Antibody Fv mutants modelled against a chorismate mutase

A helical leucine lay at the centre of the site on the target, a chorismate mutase from Actinomycetota. In the starting antibody Fv, hydrophobic side chains from both chains gathered around it, while neighbouring residues met the acidic loop that followed the helix.

Target sequence: MPLVVRALRGATTIEEDVPEHIGERVAALVEAMFERNGLGPDDVVSMLFSATPDIHSTFPATVARLALGLEDVPLMNCQELDIAGALPRCIRVMAHVHTERARRDLRHVFLEGASVLRPDLAQR

Starting design: VH: QVQLVQSGAEVKKPGSSVKVSCKASGYTFADDVISWVRQAPGQGLEYLGYILPSVDFINYNEKFKGRVTITADKSTSTAYMELSSLRSEDTAVYYCARLNLLDPNSTPMDVWGQGTMVTVSS VL: DVVMTQSPLSLPVTLGQPASISCRSSQSVSLSSSNSLLNWFQQRPGQSPRRLIYKASNRASGVPDRFSGSGSGTDFTLKISRVEAEDVGVYYCMQNLGFSYTFGQGTKLEIK

Folding the sequences together gives this model.
Amino acid sequence: MPLVVRALRGATTIEEDVPEHIGERVAALVEAMFERNGLGPDDVVSMLFSATPDIHSTFPATVARLALGLEDVPLMNCQELDIAGALPRCIRVMAHVHTERARRDLRHVFLEGASVLRPDLAQR
Amino acid sequence: QVQLVQSGAEVKKPGSSVKVSCKASGYTFADDVISWVRQAPGQGLEYLGYILPSVDFINYNEKFKGRVTITADKSTSTAYMELSSLRSEDTAVYYCARLNLLDPNSTPMDVWGQGTMVTVSS
Amino acid sequence: DVVMTQSPLSLPVTLGQPASISCRSSQSVSLSSSNSLLNWFQQRPGQSPRRLIYKASNRASGVPDRFSGSGSGTDFTLKISRVEAEDVGVYYCMQNLGFSYTFGQGTKLEIK
């Protein structure tokens, strides 16, 4: 398969709005995204992190960078849309990656309370 | 040029506390991870903890949790490490070192302070 | 806690000869085969430590090319192709995967 750019998705939830807990949950999420897809930081074009409005204590991208040594990976934080009834205390990640995998073979990662977002993808 | 300048040597009695300062210059302090490392005479390097001042993210080596307090003052670009209930085994040179999270070429402890000798004796 | 174990702890070397220092971690410190959060530091007598190698194999700015790092997972090596008198000192590995840092015990390099 040729090396192409594809998008990889991840999500997790947090139990406490404190930087250390957010860091642990975000680091676990990004590590799982790498491990399950045979990726490393050098394969990443960009990573976008969103947080729901109820998360205030830190920047998810900053603590991910700290934990995983991602200083040379382009990262950005975004505010998640504030939609009534949406899953609270949720952090989502969109990564654009170089991969030889077909779109259907990518392993999107939904951890903790975020597994409810995509039950059909959780089988992967 | 990034520089870390530490406070001067201290002599302390057992049971007291010491607070060492580390003043950064030449870059944006709030996005520097300031780490603290010590070295007892003739011994190796020992990690104590760090702070990221922009969000007050603090990590402590579990061995020292409860005795070490790391803080920062962004207005003076200064980080502090305080070690309490001092013992003779705490006699060491204490270093600060930094990582800048916004510099893609920066890595942990790429700049070190000059060290601060703390002597604990009765 | 990730334990970093260096060997040898004492390394006498003849000037101009190669030197090799091993660092083993109790668990993987690698995100991939090409990205390991493993650093090497040099401390010359009477000086603060300075970083030599980051992410296992990248030389820091100003570090001579006779220094090289290699390895992944749990096994890492620092090599000096030809030891010079200025290389005397203690060498430490350090891991930074996750939020906490740990150092190896140090390897004292001496000219014999």

All structures and all changes in binding described here were predicted by computation, and none was checked by experiment. Residues were numbered sequentially along each chain rather than by an antibody scheme. The central leucine was target Leu66, and the loop beyond it ran from Gly69 to Asp72. Each mutant was made from, and compared with, the working design, meaning the best-ranked sequence up to that point.

1. The light-chain mutation L37S replaced a CDR-L1 leucine that rested against target Leu68 and Gly69. With L37S in place, the binder was predicted to underperform the working design. The mutant could not be placed reliably on the target, so its contacts were unknown. Serine is short and polar, and it probably could not cover the nonpolar end of the helix as leucine had.

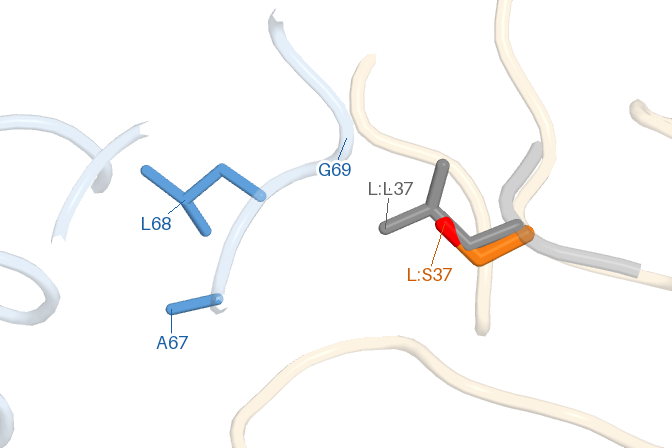
Light-chain L37S is shown with target Ala67, Leu68 and Gly69, with the old side chain in gray, the new one in orange and the target residues in blue. Here and below, any dashes link polar atoms that lie close in one sampled model; a bond that most other predictions lack is treated as absent in the text.

2. Light-chain F99Y added a hydroxyl to the CDR-L3 phenylalanine that lay between two target helices, touching Gly23 and Glu24 on one and Leu66 and Ala67 on the other. When the binder was modified through F99Y, its predicted affinity fell sharply. No dependable model of the complex emerged. A buried hydroxyl needs both room and a hydrogen-bond partner, and this recess may have lacked one or both.

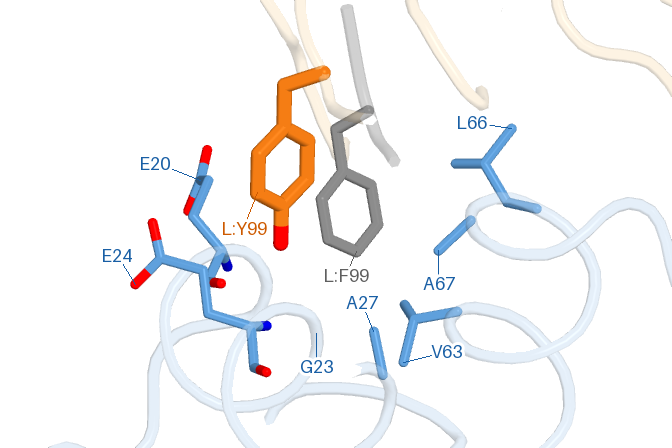
Light-chain F99Y is laid onto the earlier design's pose, near target Gly23, Glu24, Val63, Leu66 and Ala67.

3. Light-chain G98R put arginine in place of a CDR-L3 glycine whose backbone was hydrogen-bonded to the backbone of target Ala67. Under G98R, computed binding was far worse. The position of the mutant on the target was uncertain. Glycine permits close backbone approaches and conformations that are costly for other residues, so arginine may have crowded the helix or distorted the loop that also carried light-chain Phe99.

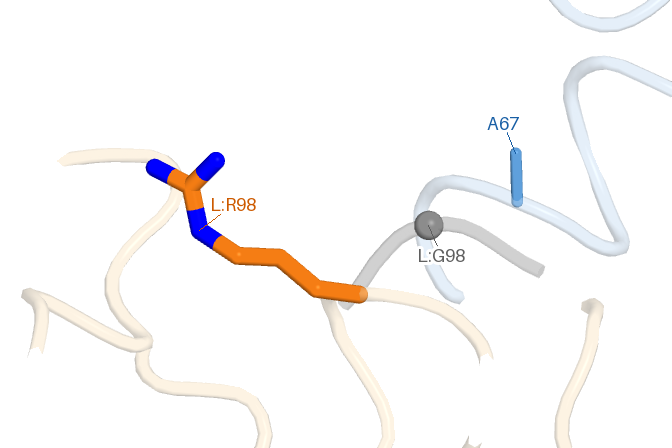
Light-chain G98R is superimposed on the earlier design's pose, beside target Ala67.

4. Heavy-chain S106N altered a CDR-H3 serine that only grazed target Glu71. The predicted effect of S106N, relative to the working design, was to reduce binding. The mutant gave no trustworthy bound structure, and the marginal contact of the serine did not explain the loss.

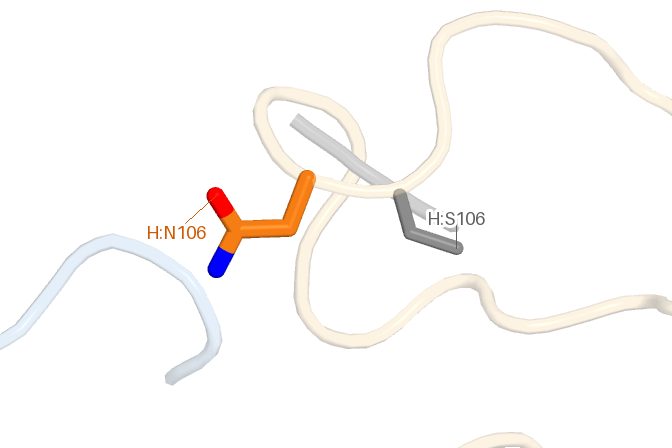
Heavy-chain S106N is laid onto the earlier design's pose, with no target residue close enough to be drawn.

5. Light-chain F99S exchanged the ring that contacted target Gly23, Glu24, Leu66 and Ala67 for a small polar side chain. The binder with F99S was expected to bind much less avidly than the working design. New contacts could not be assigned with confidence. Glycine and alanine leave shallow hollows on a helix surface, which a flat ring can fill, and serine presumably left that space empty.

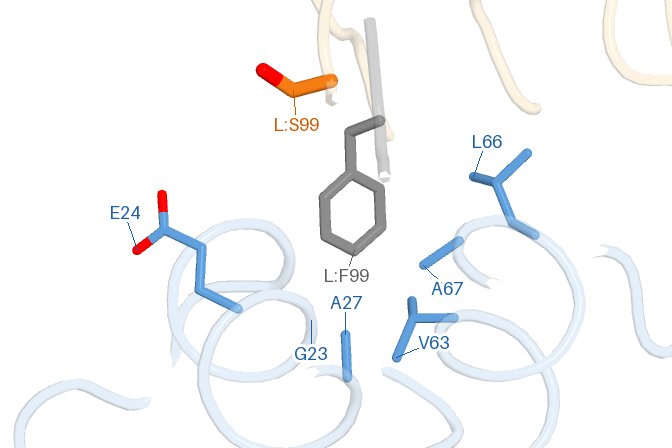
Light-chain F99S is shown on the earlier design's pose, with target Gly23, Glu24, Ala27, Val63, Leu66 and Ala67.

6. Light-chain F99K substituted a long, positively charged side chain for the same phenylalanine, whose target neighbours included acidic Glu24 as well as Leu66 and Ala67. The F99K mutant was predicted to lose a great deal of affinity. Its binding arrangement was unresolved, leaving no evidence of a salt bridge to target Glu24. Taken with the tyrosine and serine mutants, this suggested that the position called for a closely fitting, wholly nonpolar side chain.

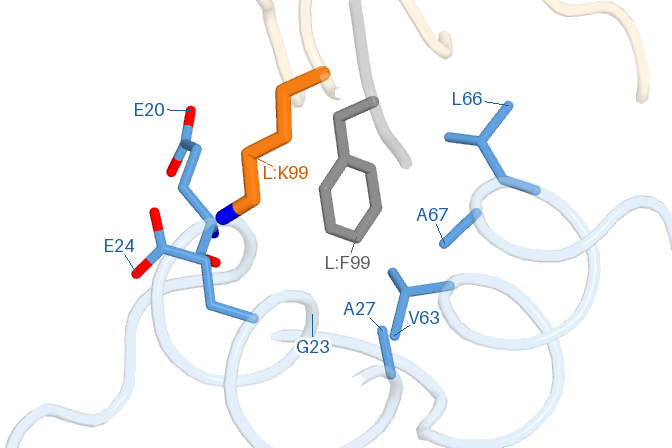
Light-chain F99K is overlaid on the earlier design's pose, among target Glu20, Gly23, Glu24, Leu66 and Ala67.

7. Light-chain N35Y replaced a CDR-L1 asparagine that lay against target Pro41. With N35Y in place, the modelled binder appeared to outbind the working design, and the mutation was carried forward. The tyrosine kept the contact with target Pro41 and extended to Asp42. Elsewhere, heavy-chain Leu101 lost its contact with target Arg65, as did heavy-chain Pro104 with target Asp72. Aromatic rings pack well against proline, and the broader contact probably outweighed those losses.

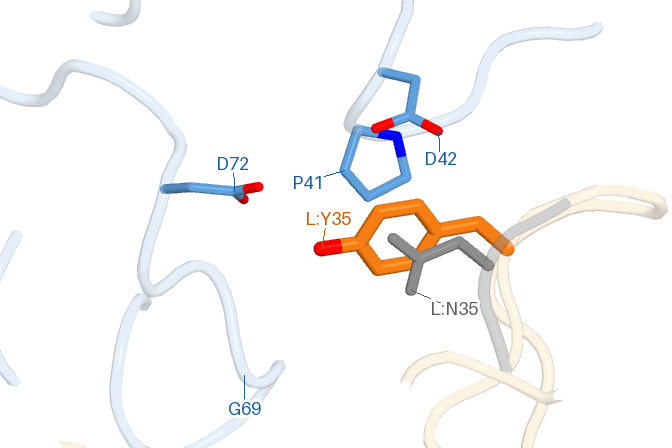
Light-chain N35Y is shown with target Pro41, Asp42, Gly69 and Asp72.

8. Heavy-chain L52S/F57I was combined with light-chain L37Y. In CDR-H2, Leu52 had brushed target Thr62, Arg65 and Leu66, and Phe57 had packed against target Pro19, Val63 and Leu66. Light-chain Leu37 was by then only lightly touching target Leu68 and Gly69. Under these mutations, predicted binding was far worse. The complex could not be modelled with confidence. Shrinking both heavy-chain residues may have opened the hydrophobic cover over target Leu66, but the loss could not be assigned to any one mutation.

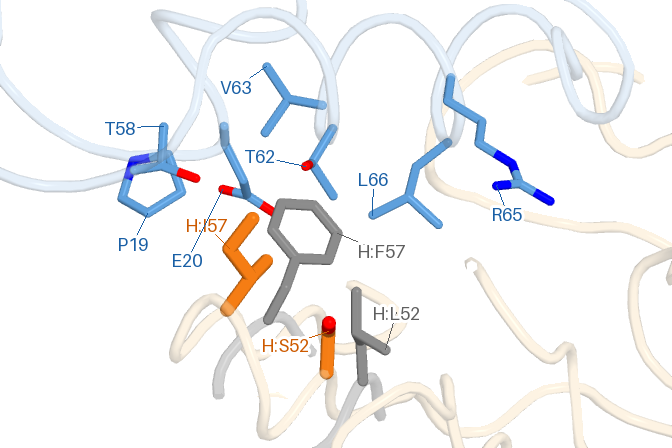
Heavy-chain L52S/F57I is shown with target Pro19, Thr62, Val63, Arg65 and Leu66.

9. Light-chain K55N removed the charge of a CDR-L2 lysine that formed a salt bridge with target Asp72 in the working design, having paired with Glu71 at the start. What K55N did to computed binding was to weaken it. The asparagine made no persistent contact with the target, although heavy-chain Pro104 again reached target Asp72. A short, neutral amide was probably a poor substitute for a long, positive side chain facing the acidic loop.

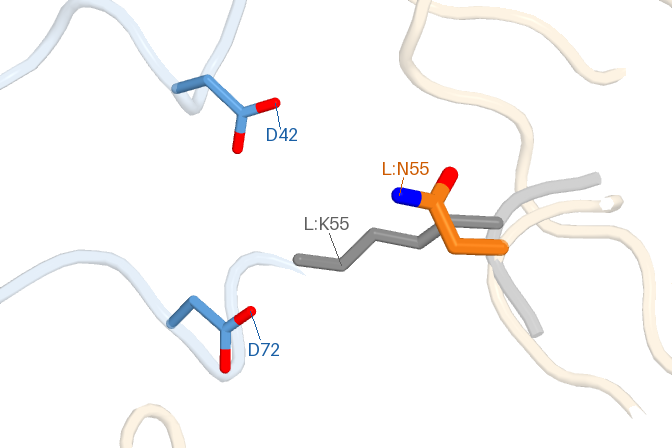
Light-chain K55N is shown with target Asp42 and Asp72.

10. Heavy-chain L102T was combined with light-chain S32R/F99P. Heavy-chain Leu102 had leaned on target Glu71, light-chain Ser32 had skimmed target Leu39 and Gly40, and light-chain Phe99 had covered target Gly23, Leu66 and Ala67. Relative to the working design, the predicted effect of the combination was a large reduction in binding. No reliable placement on the target was obtained. Loss of the phenylalanine was a plausible cause, given the single mutants at that position, but the other two mutations may also have contributed.

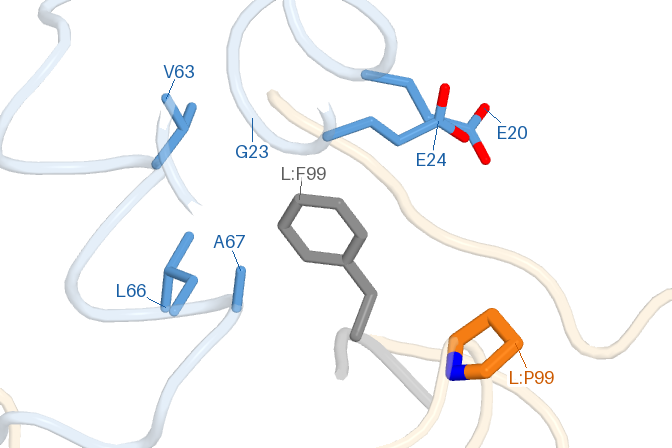
Light-chain F99P is laid onto the earlier design's pose, near target Gly23, Val63, Leu66 and Ala67.

11. Light-chain Y35K placed lysine where the tyrosine had spanned target Pro41 and Asp42. The binder with Y35K was expected to bind far less avidly than the working design. The lysine still touched target Pro41 and formed a hydrogen bond to the backbone of Gly69, but it did not engage Asp42. Heavy-chain Val33 and Leu101 gained contacts with target Leu66 and Arg65, respectively. Since tyrosine outranked both asparagine and lysine, a broad ring seemed more useful here than hydrogen bonding alone or a positive charge.

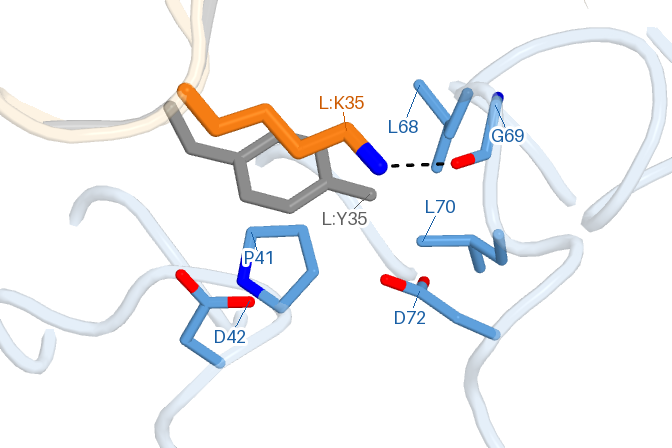
Light-chain Y35K is shown with target Pro41, Asp42, Leu68, Gly69, Leu70 and Asp72.

12. Light-chain S32F introduced a large ring at the CDR-L1 serine that made only glancing contact with target Leu39 and Gly40. The S32F mutant was predicted to lose affinity. The phenylalanine packed against target Glu31, Phe34, Glu35, Gly40 and Pro41. However, light-chain Leu31 lost target Pro41, and light-chain Tyr35 lost target Asp42 while gaining a hydrogen bond to the backbone of target Leu68. The ring probably made its contacts at the expense of neighbours that had been better placed.

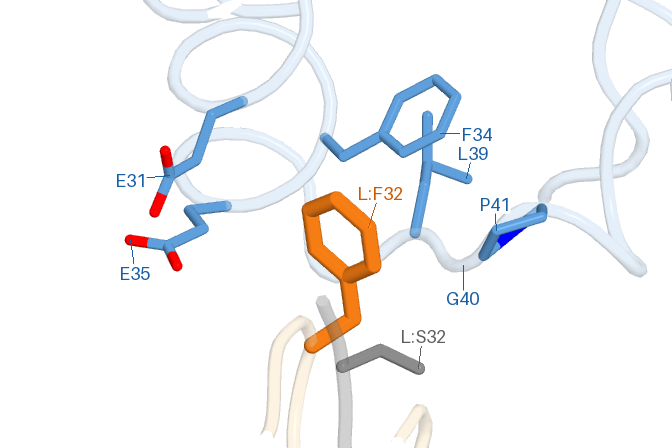
Light-chain S32F is shown with target Glu31, Phe34, Glu35, Leu39, Gly40 and Pro41.

13. Heavy-chain L99Y changed a CDR-H3 leucine that had touched target Glu71 at the start but had no consistent target contact in the working design. With L99Y in place, the binder was predicted to outbind the working design, and the mutation was retained alongside light-chain N35Y. The tyrosine lay against target Glu71. In the same CDR, Leu101 gained contacts with target Arg65 and Leu66, and Leu102 with target Arg65. The larger side chain may have bridged a gap to the acidic loop and helped seat CDR-H3 against the helix.

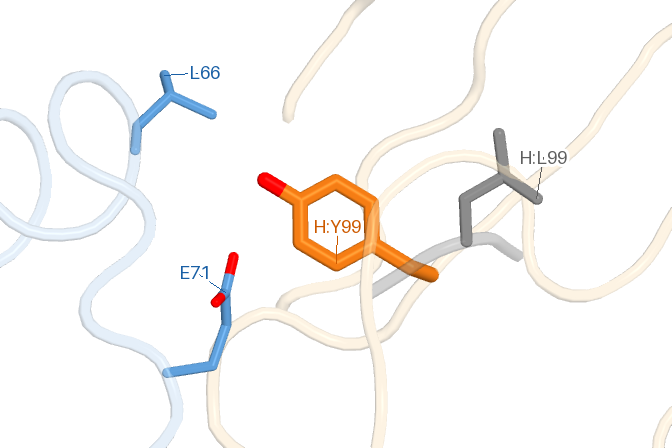
Heavy-chain L99Y is shown with target Leu66 and Glu71.

14. Heavy-chain V55I/L102Y/P104G altered CDR-H2 and CDR-H3 together. Val55 had contacted target Phe59 and Thr62, Leu102 target Arg65, and Pro104 target Asp72. When the binder was modified in this way, its predicted affinity rose, and the mutant became the working design. Heavy-chain Ile55 and Tyr102 kept the partners of their predecessors, while Gly104 only grazed target Glu71 and Asp72. Hydrogen bonds from light-chain Tyr35 to target Asp72 and from light-chain Lys55 to the backbone of target Gly69 were lost. Fuller packing by isoleucine, an aromatic face beside arginine, or a more flexible loop could each have helped, but none of the mutations was tested alone.

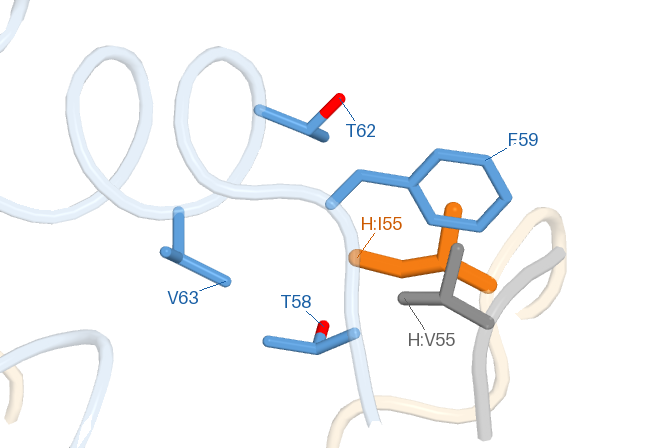
Heavy-chain V55I is shown with target Thr58, Phe59, Thr62 and Val63.

15. Heavy-chain V33T exchanged a methyl group for a hydroxyl at a CDR-H1 valine in slight contact with target Leu66. Under V33T, computed binding was essentially unaffected, and the mutation was not carried forward. The threonine touched target Leu66 just as lightly, and heavy-chain Tyr99 gained a contact with that leucine. Such a marginal contact probably tolerated a more polar residue of similar shape.

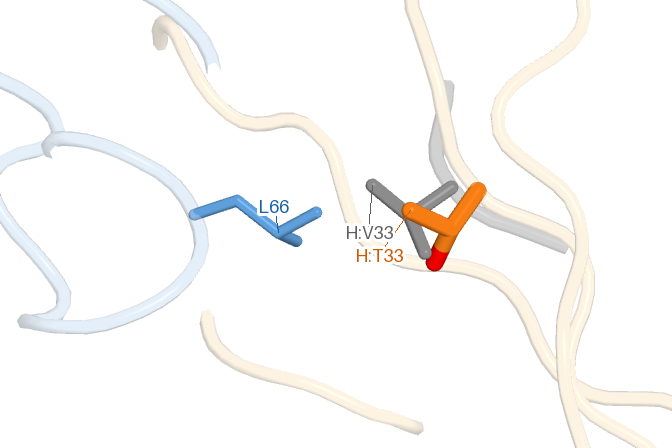
Heavy-chain V33T is shown with target Leu66.

The best design overall was mutant 14, which carried heavy-chain V55I/L99Y/L102Y/P104G and light-chain N35Y. It ranked far above the starting design in predicted binding, and its interface was modelled with confidence.

Final design: VH: QVQLVQSGAEVKKPGSSVKVSCKASGYTFADDVISWVRQAPGQGLEYLGYILPSIDFINYNEKFKGRVTITADKSTSTAYMELSSLRSEDTAVYYCARYNLYDGNSTPMDVWGQGTMVTVSS VL: DVVMTQSPLSLPVTLGQPASISCRSSQSVSLSSSYSLLNWFQQRPGQSPRRLIYKASNRASGVPDRFSGSGSGTDFTLKISRVEAEDVGVYYCMQNLGFSYTFGQGTKLEIK

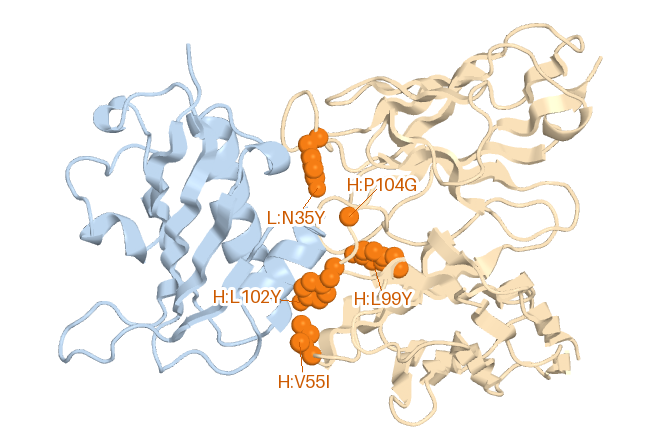
The whole final complex is shown with the target in pale blue, the binder in pale orange and the side chains that differ from the start as orange spheres.

The predictions favored a binder that enclosed target Leu66 in aromatic and aliphatic side chains, here heavy-chain Tyr50, Phe57 and Leu101 and light-chain Phe99. The preferences in CDR-L3 were strong: phenylalanine at position 99 between the helices, and glycine at position 98, bonded to the backbone of target Ala67. In CDR-L1, the favored design set Tyr35 against target Pro41 and Asp42, with a hydrogen bond to the backbone of Gly69, and placed Leu31 and Leu37 against target Leu68. The acidic loop was best met by the positive charge of light-chain Lys55 and the ring of heavy-chain Tyr99, both at target Glu71 in the final model. Heavy-chain Ile55 beside target Phe59, Tyr102 beside target Arg65, and Gly104 were favored as a set.

The predictions disfavored polar or charged replacements for light-chain Phe99, even tyrosine. In the light chain they also argued against arginine at position 98, serine at 37, lysine at 35, asparagine at 55 and a bulky ring at 32, and in the heavy chain against asparagine at 106. Added aromatic bulk was favored where it extended the existing packing, but a wider set of contacts did not by itself improve predicted binding.